# Interface mutations in a minibinder against a Bacteroidota 3'-5' exonuclease

## The starting design

The starting design is a helical minibinder of 78 residues that sits against surface loops of its target, a 3'-5' exonuclease from Bacteroidota. None of the binders described here has been made or assayed, and all structures and binding effects are computed.

Target sequence: MIKQYNETISDEELRKLPVLQFNGRVTLVDTMDKFYRVINDIGRSGLLGFDTETRPSFRKGRRYNVSLLQLANADHAWLFRLNMTGLPPELTRLLADKNIIKAGVAIRDDIKALKSLTHFEPHGFIDLQNIVADHGIKELGLKKLSAIVLGYSISKSQQVSNWEAPILTDHQQLYAATDAWVCRRIYLALNGREGYCNHHP

Starting binder sequence: SAETEREIDRLMEQLEQEMFARMTGAQLREEYAILQRLAASPESYRTSRQQFLRVLLGFFRNDPEMIALIREILRLMA

In silico complex, binder last:
Amino acid sequence: MIKQYNETISDEELRKLPVLQFNGRVTLVDTMDKFYRVINDIGRSGLLGFDTETRPSFRKGRRYNVSLLQLANADHAWLFRLNMTGLPPELTRLLADKNIIKAGVAIRDDIKALKSLTHFEPHGFIDLQNIVADHGIKELGLKKLSAIVLGYSISKSQQVSNWEAPILTDHQQLYAATDAWVCRRIYLALNGREGYCNHHP
Amino acid sequence: SAETEREIDRLMEQLEQEMFARMTGAQLREEYAILQRLAASPESYRTSRQQFLRVLLGFFRNDPEMIALIREILRLMA
């Protein structure tokens, strides 16, 4: 028997869960010098959590470009400030590399936003929303997926914030790193537990 | 007029900056969710923006500077 997860989680039950935060190394990449120092190290794991952030607009007709790209492995998150470096070819090459899995939630819009900065052919992307139904899950948002799959809540406190600010706060950086890293953890839990969580011959 | 639209845009940009400066993350999330629901309505975008500004008047009811800013934007949109 393949272990199934709960279909949904109530707001009350969600509030009872412990909060998960990324506690590994966070590298903020806001210059090309920093970019070149880190870019060759990122894809070594073969599996990265993926997310983006965009400054929300409260004005008619104003849409901001995506300004943050997060990639995370087990113990390191890289936060690329796209409004400061753009999306350089070495990064698009990573995003196009089919041998590096990038796992995220609702990634179609994220990929579209990245492609508006420069052209690339995305490969290796996995949208967790396309997997969770196989495990009986009907929730699609990252916070509820983390709760159902991992047993932990995550903060939304920085979700609507200025992602183009000259200085990202420690809270913004921790939030962004956590979201990418949690996507990776959910991917591992679902794939590492494909039909053999409590499965016995 | 084009001049009026440019002034509305400038004041809206100012309002946006003040919202980021004065509101917590939870407050920003709540107000952004309200804006998104209003923008999804079949009403025009202009009408939805005016409705959102009236919601913000309630939020900033004890902040005369913010009330004055929001009222000026609404006056220009009339």

The binder's first three helices gather around the target loop that runs from R55 to G61. Target F58 lies at the centre, surrounded by binder E16, M19, F20, Y32, L35 and F52. Binder D9, M12 and E13 meet target R59, and binder Y45 meets target K60. On helix 2, binder L28 and R29 reach a second target loop, around K156 to N162.

Each step mutates the baseline, meaning the best binder so far, which is initially the starting design.

## Helix 1 and the start of helix 2

In step 1, the predicted affinity of the E16->Y variant declines sharply. On helix 1, E16 forms a salt bridge with target R55, lies against F58, and hydrogen-bonds to the F58 backbone and to Y64. The tyrosine variant cannot be placed reliably on the target, probably because a bulky neutral ring cannot serve this polar network.

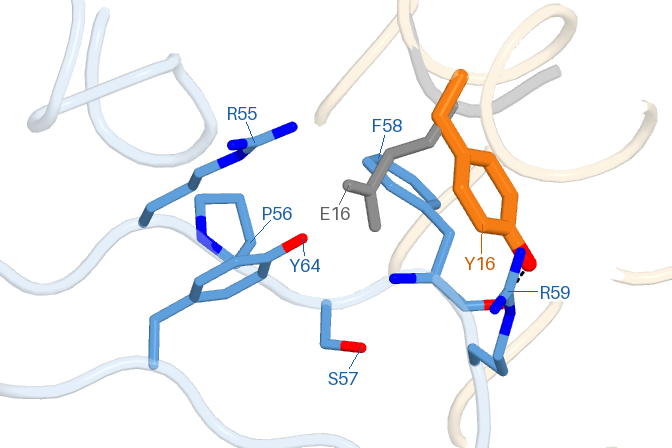
Close-up of E16->Y, with the old side chain in gray, the new one in orange, and target residues including R55, F58 and Y64 in blue. Dashes in these pictures mark polar contacts in a single prediction; a bond that most other predictions lack is treated as absent in the text.

In step 2, A26->Y is modelled as an affinity-reducing change. A26, on helix 2, has no stable contact with the target, and the variant's binding mode is uncertain, so the contacts do not explain the loss.

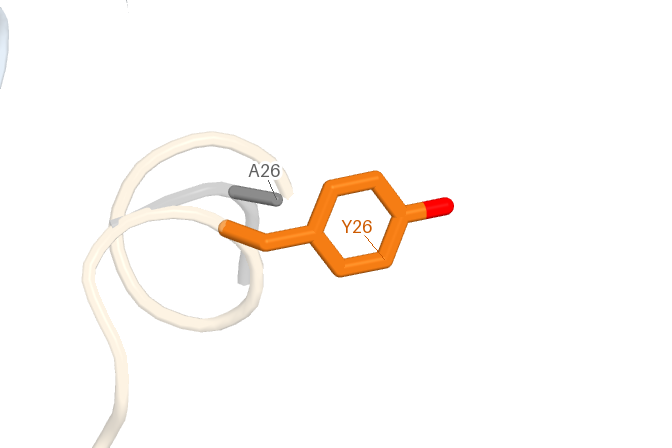
Close-up of A26->Y, with no target residue near enough to be drawn.

Under F20->L, in step 3, predicted binding is worse. From helix 1, F20 spans both target loops, touching R55, P56 and F58 in one and S161 and N162 in the other. The leucine variant has no dependable placement. Leucine is hydrophobic too, but may be too small to cover this surface.

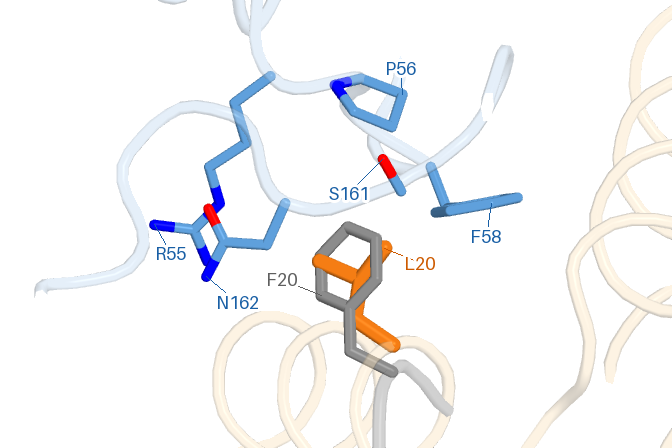
Close-up of F20->L with target R55, P56, F58, S161 and N162.

Step 4 combines Q17->E with F20->N, and computed affinity falls steeply. Binder Q17 only grazes target R55, and the variant's position on the target is unresolved. Trading the F20 ring for a small polar amide is the likelier cause, although the mutations are not separated.

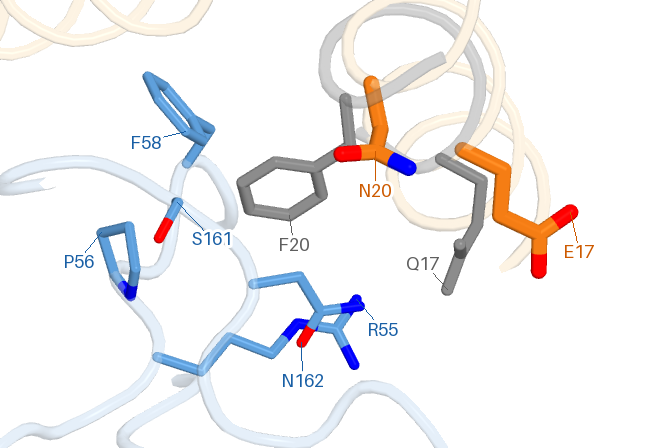
Close-up of F20->N and Q17->E, laid onto the baseline pose, with target R55, P56, F58, S161 and N162.

In step 5, E16->D is predicted to be a strongly affinity-reducing change. The charge is retained, yet no reliable complex emerges. Aspartate is one methylene shorter, which suggests that the carboxylate needs the reach of glutamate to engage target R55, Y64 and the F58 backbone. The starting design remains the baseline.

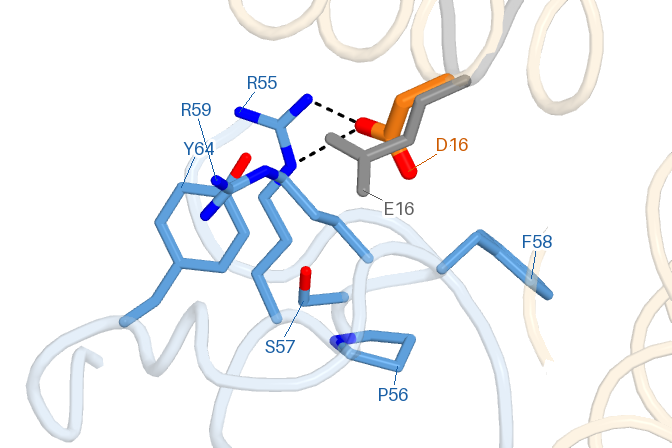
Close-up of E16->D with target R55 to R59 and Y64.

Under M12->W, in step 6, modelled binding is far better. Methionine rests on target R59 alone, whereas tryptophan covers F58 as well. A broad aromatic face plausibly suits the flat groups of phenylalanine and arginine. Elsewhere, binder A39 gains contact with target K60, binder E13 loses its salt bridge to R59, and binder R49 comes close to the like charge of R59. W12 enters the baseline.

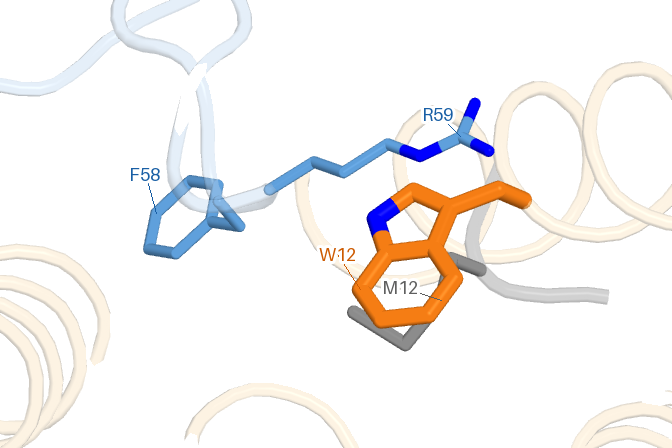
Close-up of M12->W with target F58 and R59.

## Around target S57 to G61

In step 7, the predicted affinity of the Y45->D variant improves greatly. On helix 3, Y45 lies against target K60 and G61 and hydrogen-bonds to the K60 backbone. Aspartate stays against K60 and forms a salt bridge with it, while binder S48 and the backbone of binder E43 gain hydrogen bonds to the same residue. The benefit may come from this whole polar arrangement around the lysine. D45 is carried forward.

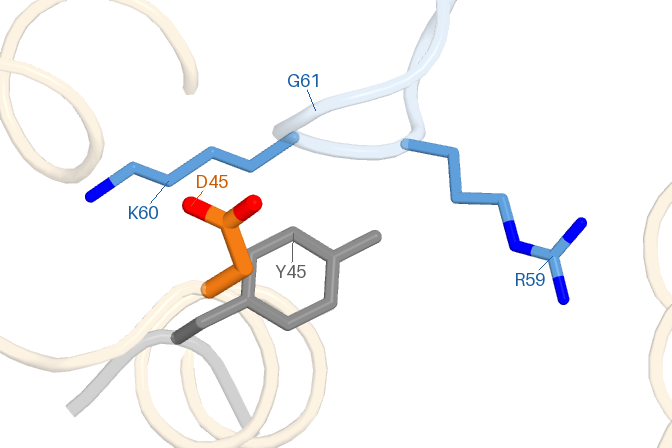
Close-up of Y45->D with target R59, K60 and G61.

In step 8, W12->F with A39->E is computed to be an affinity-reducing pair. Phenylalanine keeps the contact with target R59 but loses F58. On helix 2, E39 still touches target K60, but lacks the backbone hydrogen bond that A39 makes and forms no salt bridge. Either loss could be responsible, and neither mutation is kept.

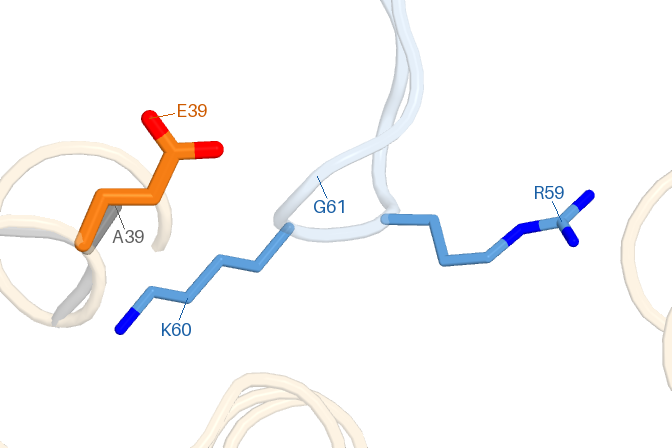
Close-up of A39->E with target R59, K60 and G61.

Under Y32->H and R49->N, in step 9, binding is expected to be better. On helix 2, histidine preserves the packing against target P56, F58 and V160 and adds a hydrogen bond to the S57 backbone. On helix 3, asparagine keeps the contacts with target R59 and K60 while removing a positive charge beside R59. Binder W12 now hydrogen-bonds to the F58 backbone, L35 reaches R59, and the S41 backbone bonds to K60. Reduced repulsion and added hydrogen bonds may both contribute, and the two mutations join the baseline together.

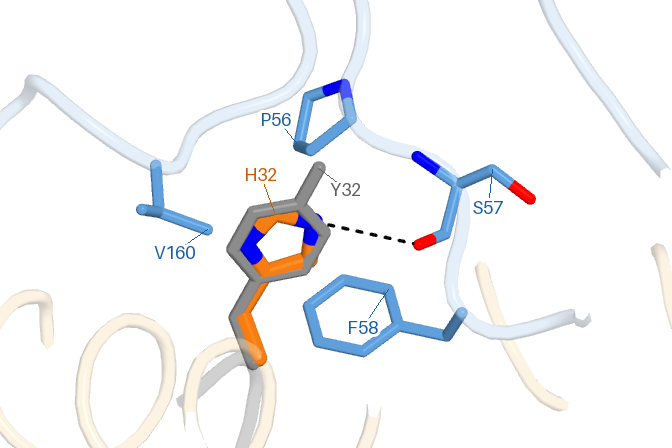
Close-up of Y32->H with target P56, S57, F58 and V160.

Step 10 pairs A39->K with N49->Y, and modelled affinity drops sharply. K39 loses alanine's hold on target K60, possibly through repulsion between the lysines. Y49 still lies against R59 and K60 but gives up the hydrogen bond to the K60 backbone. Nearby contacts also rearrange, with binder E13 replacing D9 as the salt-bridge partner of R59. The effects cannot be apportioned, and the baseline stands.

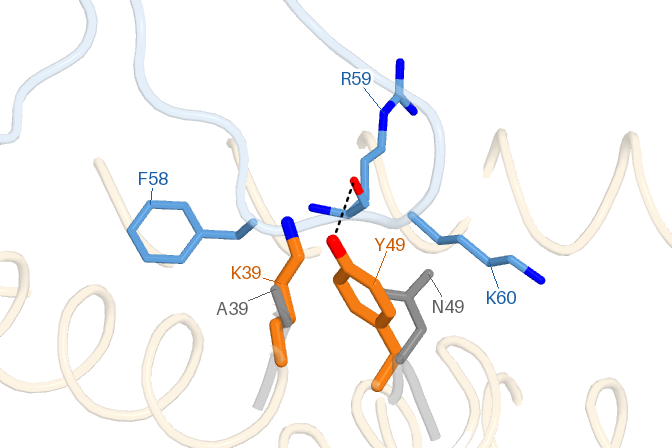
Close-up of N49->Y and A39->K with target F58, R59 and K60.

In step 11, the reversion D45->Y is predicted to be roughly affinity-neutral. Tyrosine exchanges the salt bridge to target K60 for packing across K60 and G61. The contacts do not explain the contrast with step 7, though the baseline has since acquired H32 and N49 and may depend less on position 45. D45 is retained.

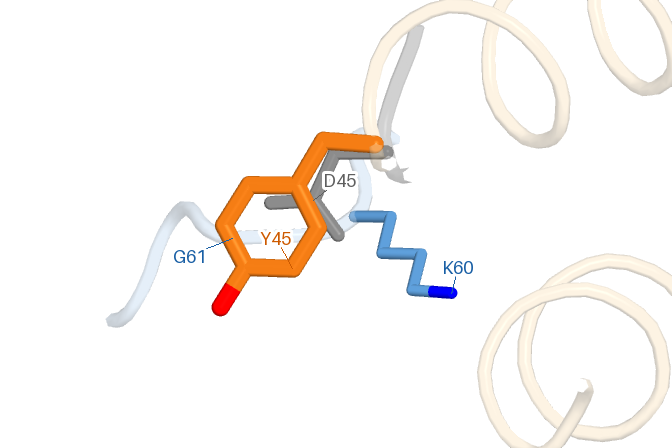
Close-up of D45->Y with target K60 and G61.

## The helix 1 face

Under W12->Y, in step 12, computed binding is essentially unaffected. Like tryptophan, tyrosine hydrogen-bonds to the backbone of target F58 and rests on R59, and it also packs against F58. The salt bridge from binder D45 to target K60 lapses. A large aromatic residue with a polar group appears sufficient here, and W12 stays.

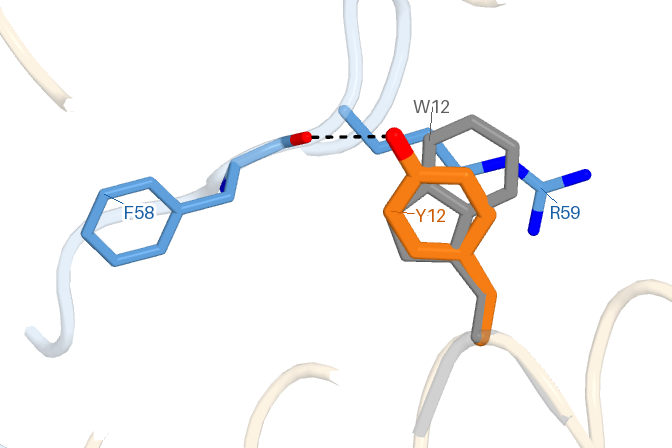
Close-up of W12->Y with target F58 and R59.

For the variant with E13->K and F20->W, in step 13, predicted affinity declines steeply. In this baseline E13 forms a salt bridge with target R55, whereas lysine finds no lasting partner. W20 gains target V160 but leaves R55, and on helix 2, binder L28 loses V160 while R29 moves from K156 to S157. Charge reversal near an arginine and crowding by the larger ring are both plausible causes. The pair is set aside.

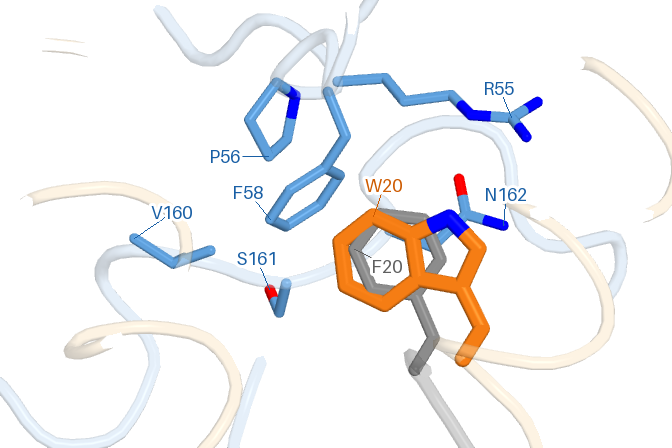
Close-up of F20->W with target R55, P56, F58 and V160 to N162.

In step 14, E16->R with D45->L is modelled as strongly affinity-reducing. Neither new side chain holds a contact, so the E16 network and the D45 salt bridge both disappear, and the binder shifts on the target. Given steps 1, 5 and 11, placing an arginine beside target R55 is probably the larger problem, although it is not tested alone. The baseline is unchanged.

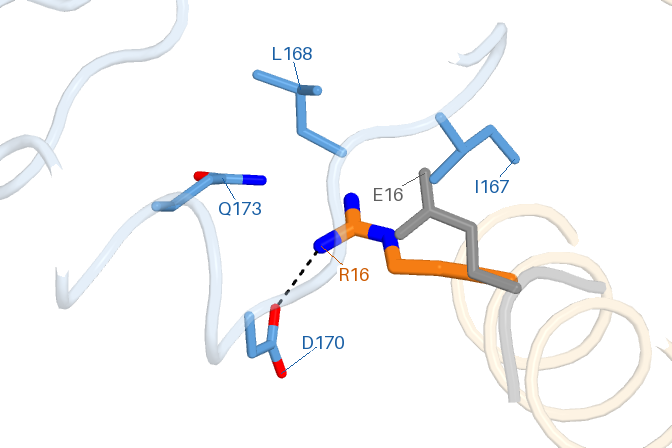
Close-up of E16->R, with the baseline binder laid onto the variant's pose, beside target I167, L168, D170 and Q173.

## Helix 2 beside target F58

Under L35->V, in step 15, predicted binding is about the same. Leucine touches target F58 and R59, while the shorter valine reaches only F58, which binder E31 now also meets. The hydrogen bonds from binder W12 and H32 and the D45 salt bridge are lost, suggesting that none is indispensable. L35 is retained.

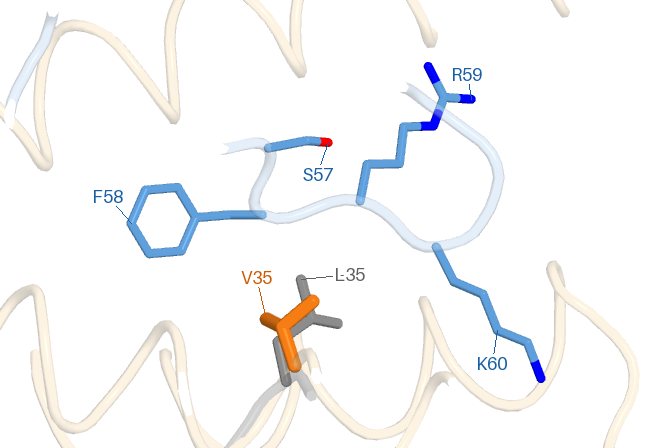
Close-up of L35->V with target S57, F58, R59 and K60.

Step 16 combines L35->Q with L38->M, and computed affinity holds steady. Glutamine loses target R59 but still lies against F58, presumably through its methylene groups. Position 38 has no consistent target contact before or after. Polar contacts from binder W12, D45 and S48 lapse without evident net cost. Neither mutation is adopted.

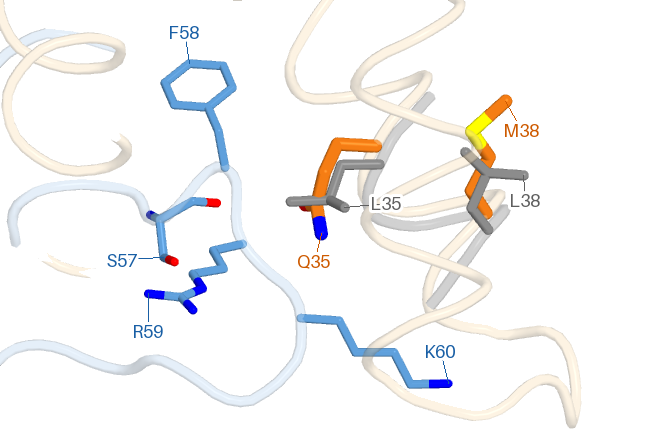
Close-up of L35->Q and L38->M with target S57, F58, R59 and K60.

## The whole interface

The best design is the baseline set in step 9, carrying M12->W, Y32->H, Y45->D and R49->N. It is predicted to bind far better than the starting design, and its interface is modelled with confidence.

Final binder sequence: SAETEREIDRLWEQLEQEMFARMTGAQLREEHAILQRLAASPESDRTSNQQFLRVLLGFFRNDPEMIALIREILRLMA

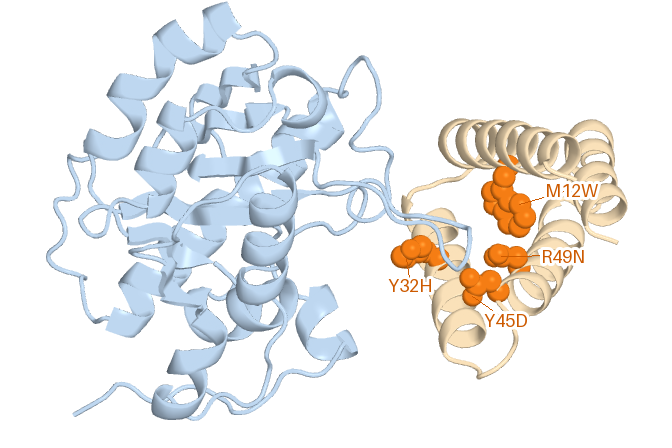
The whole final complex, with the target in pale blue, the binder in pale orange, and side chains that differ from the start as orange spheres.

The predictions favor a binder that encloses target F58 and offers acidic or neutral polar partners to the basic R55, R59 and K60. Helix 1 carries the clearest preferences: glutamate at 16 for its charge and reach, phenylalanine at 20 to span both loops, and tryptophan or tyrosine at 12 against R59. Histidine at 32 and asparagine at 49 are favored as a pair. Aspartate at 45 helps greatly in one background but is matched by tyrosine in another, and position 35 tolerates other side chains that still reach F58.

The predictions disfavor a shorter or aromatic residue at 16, smaller side chains at 20, and tyrosine at 26. They also argue against adding positive charge opposite this basic loop, as at binder positions 13, 16 and 39, although each of those mutations is assessed only alongside another.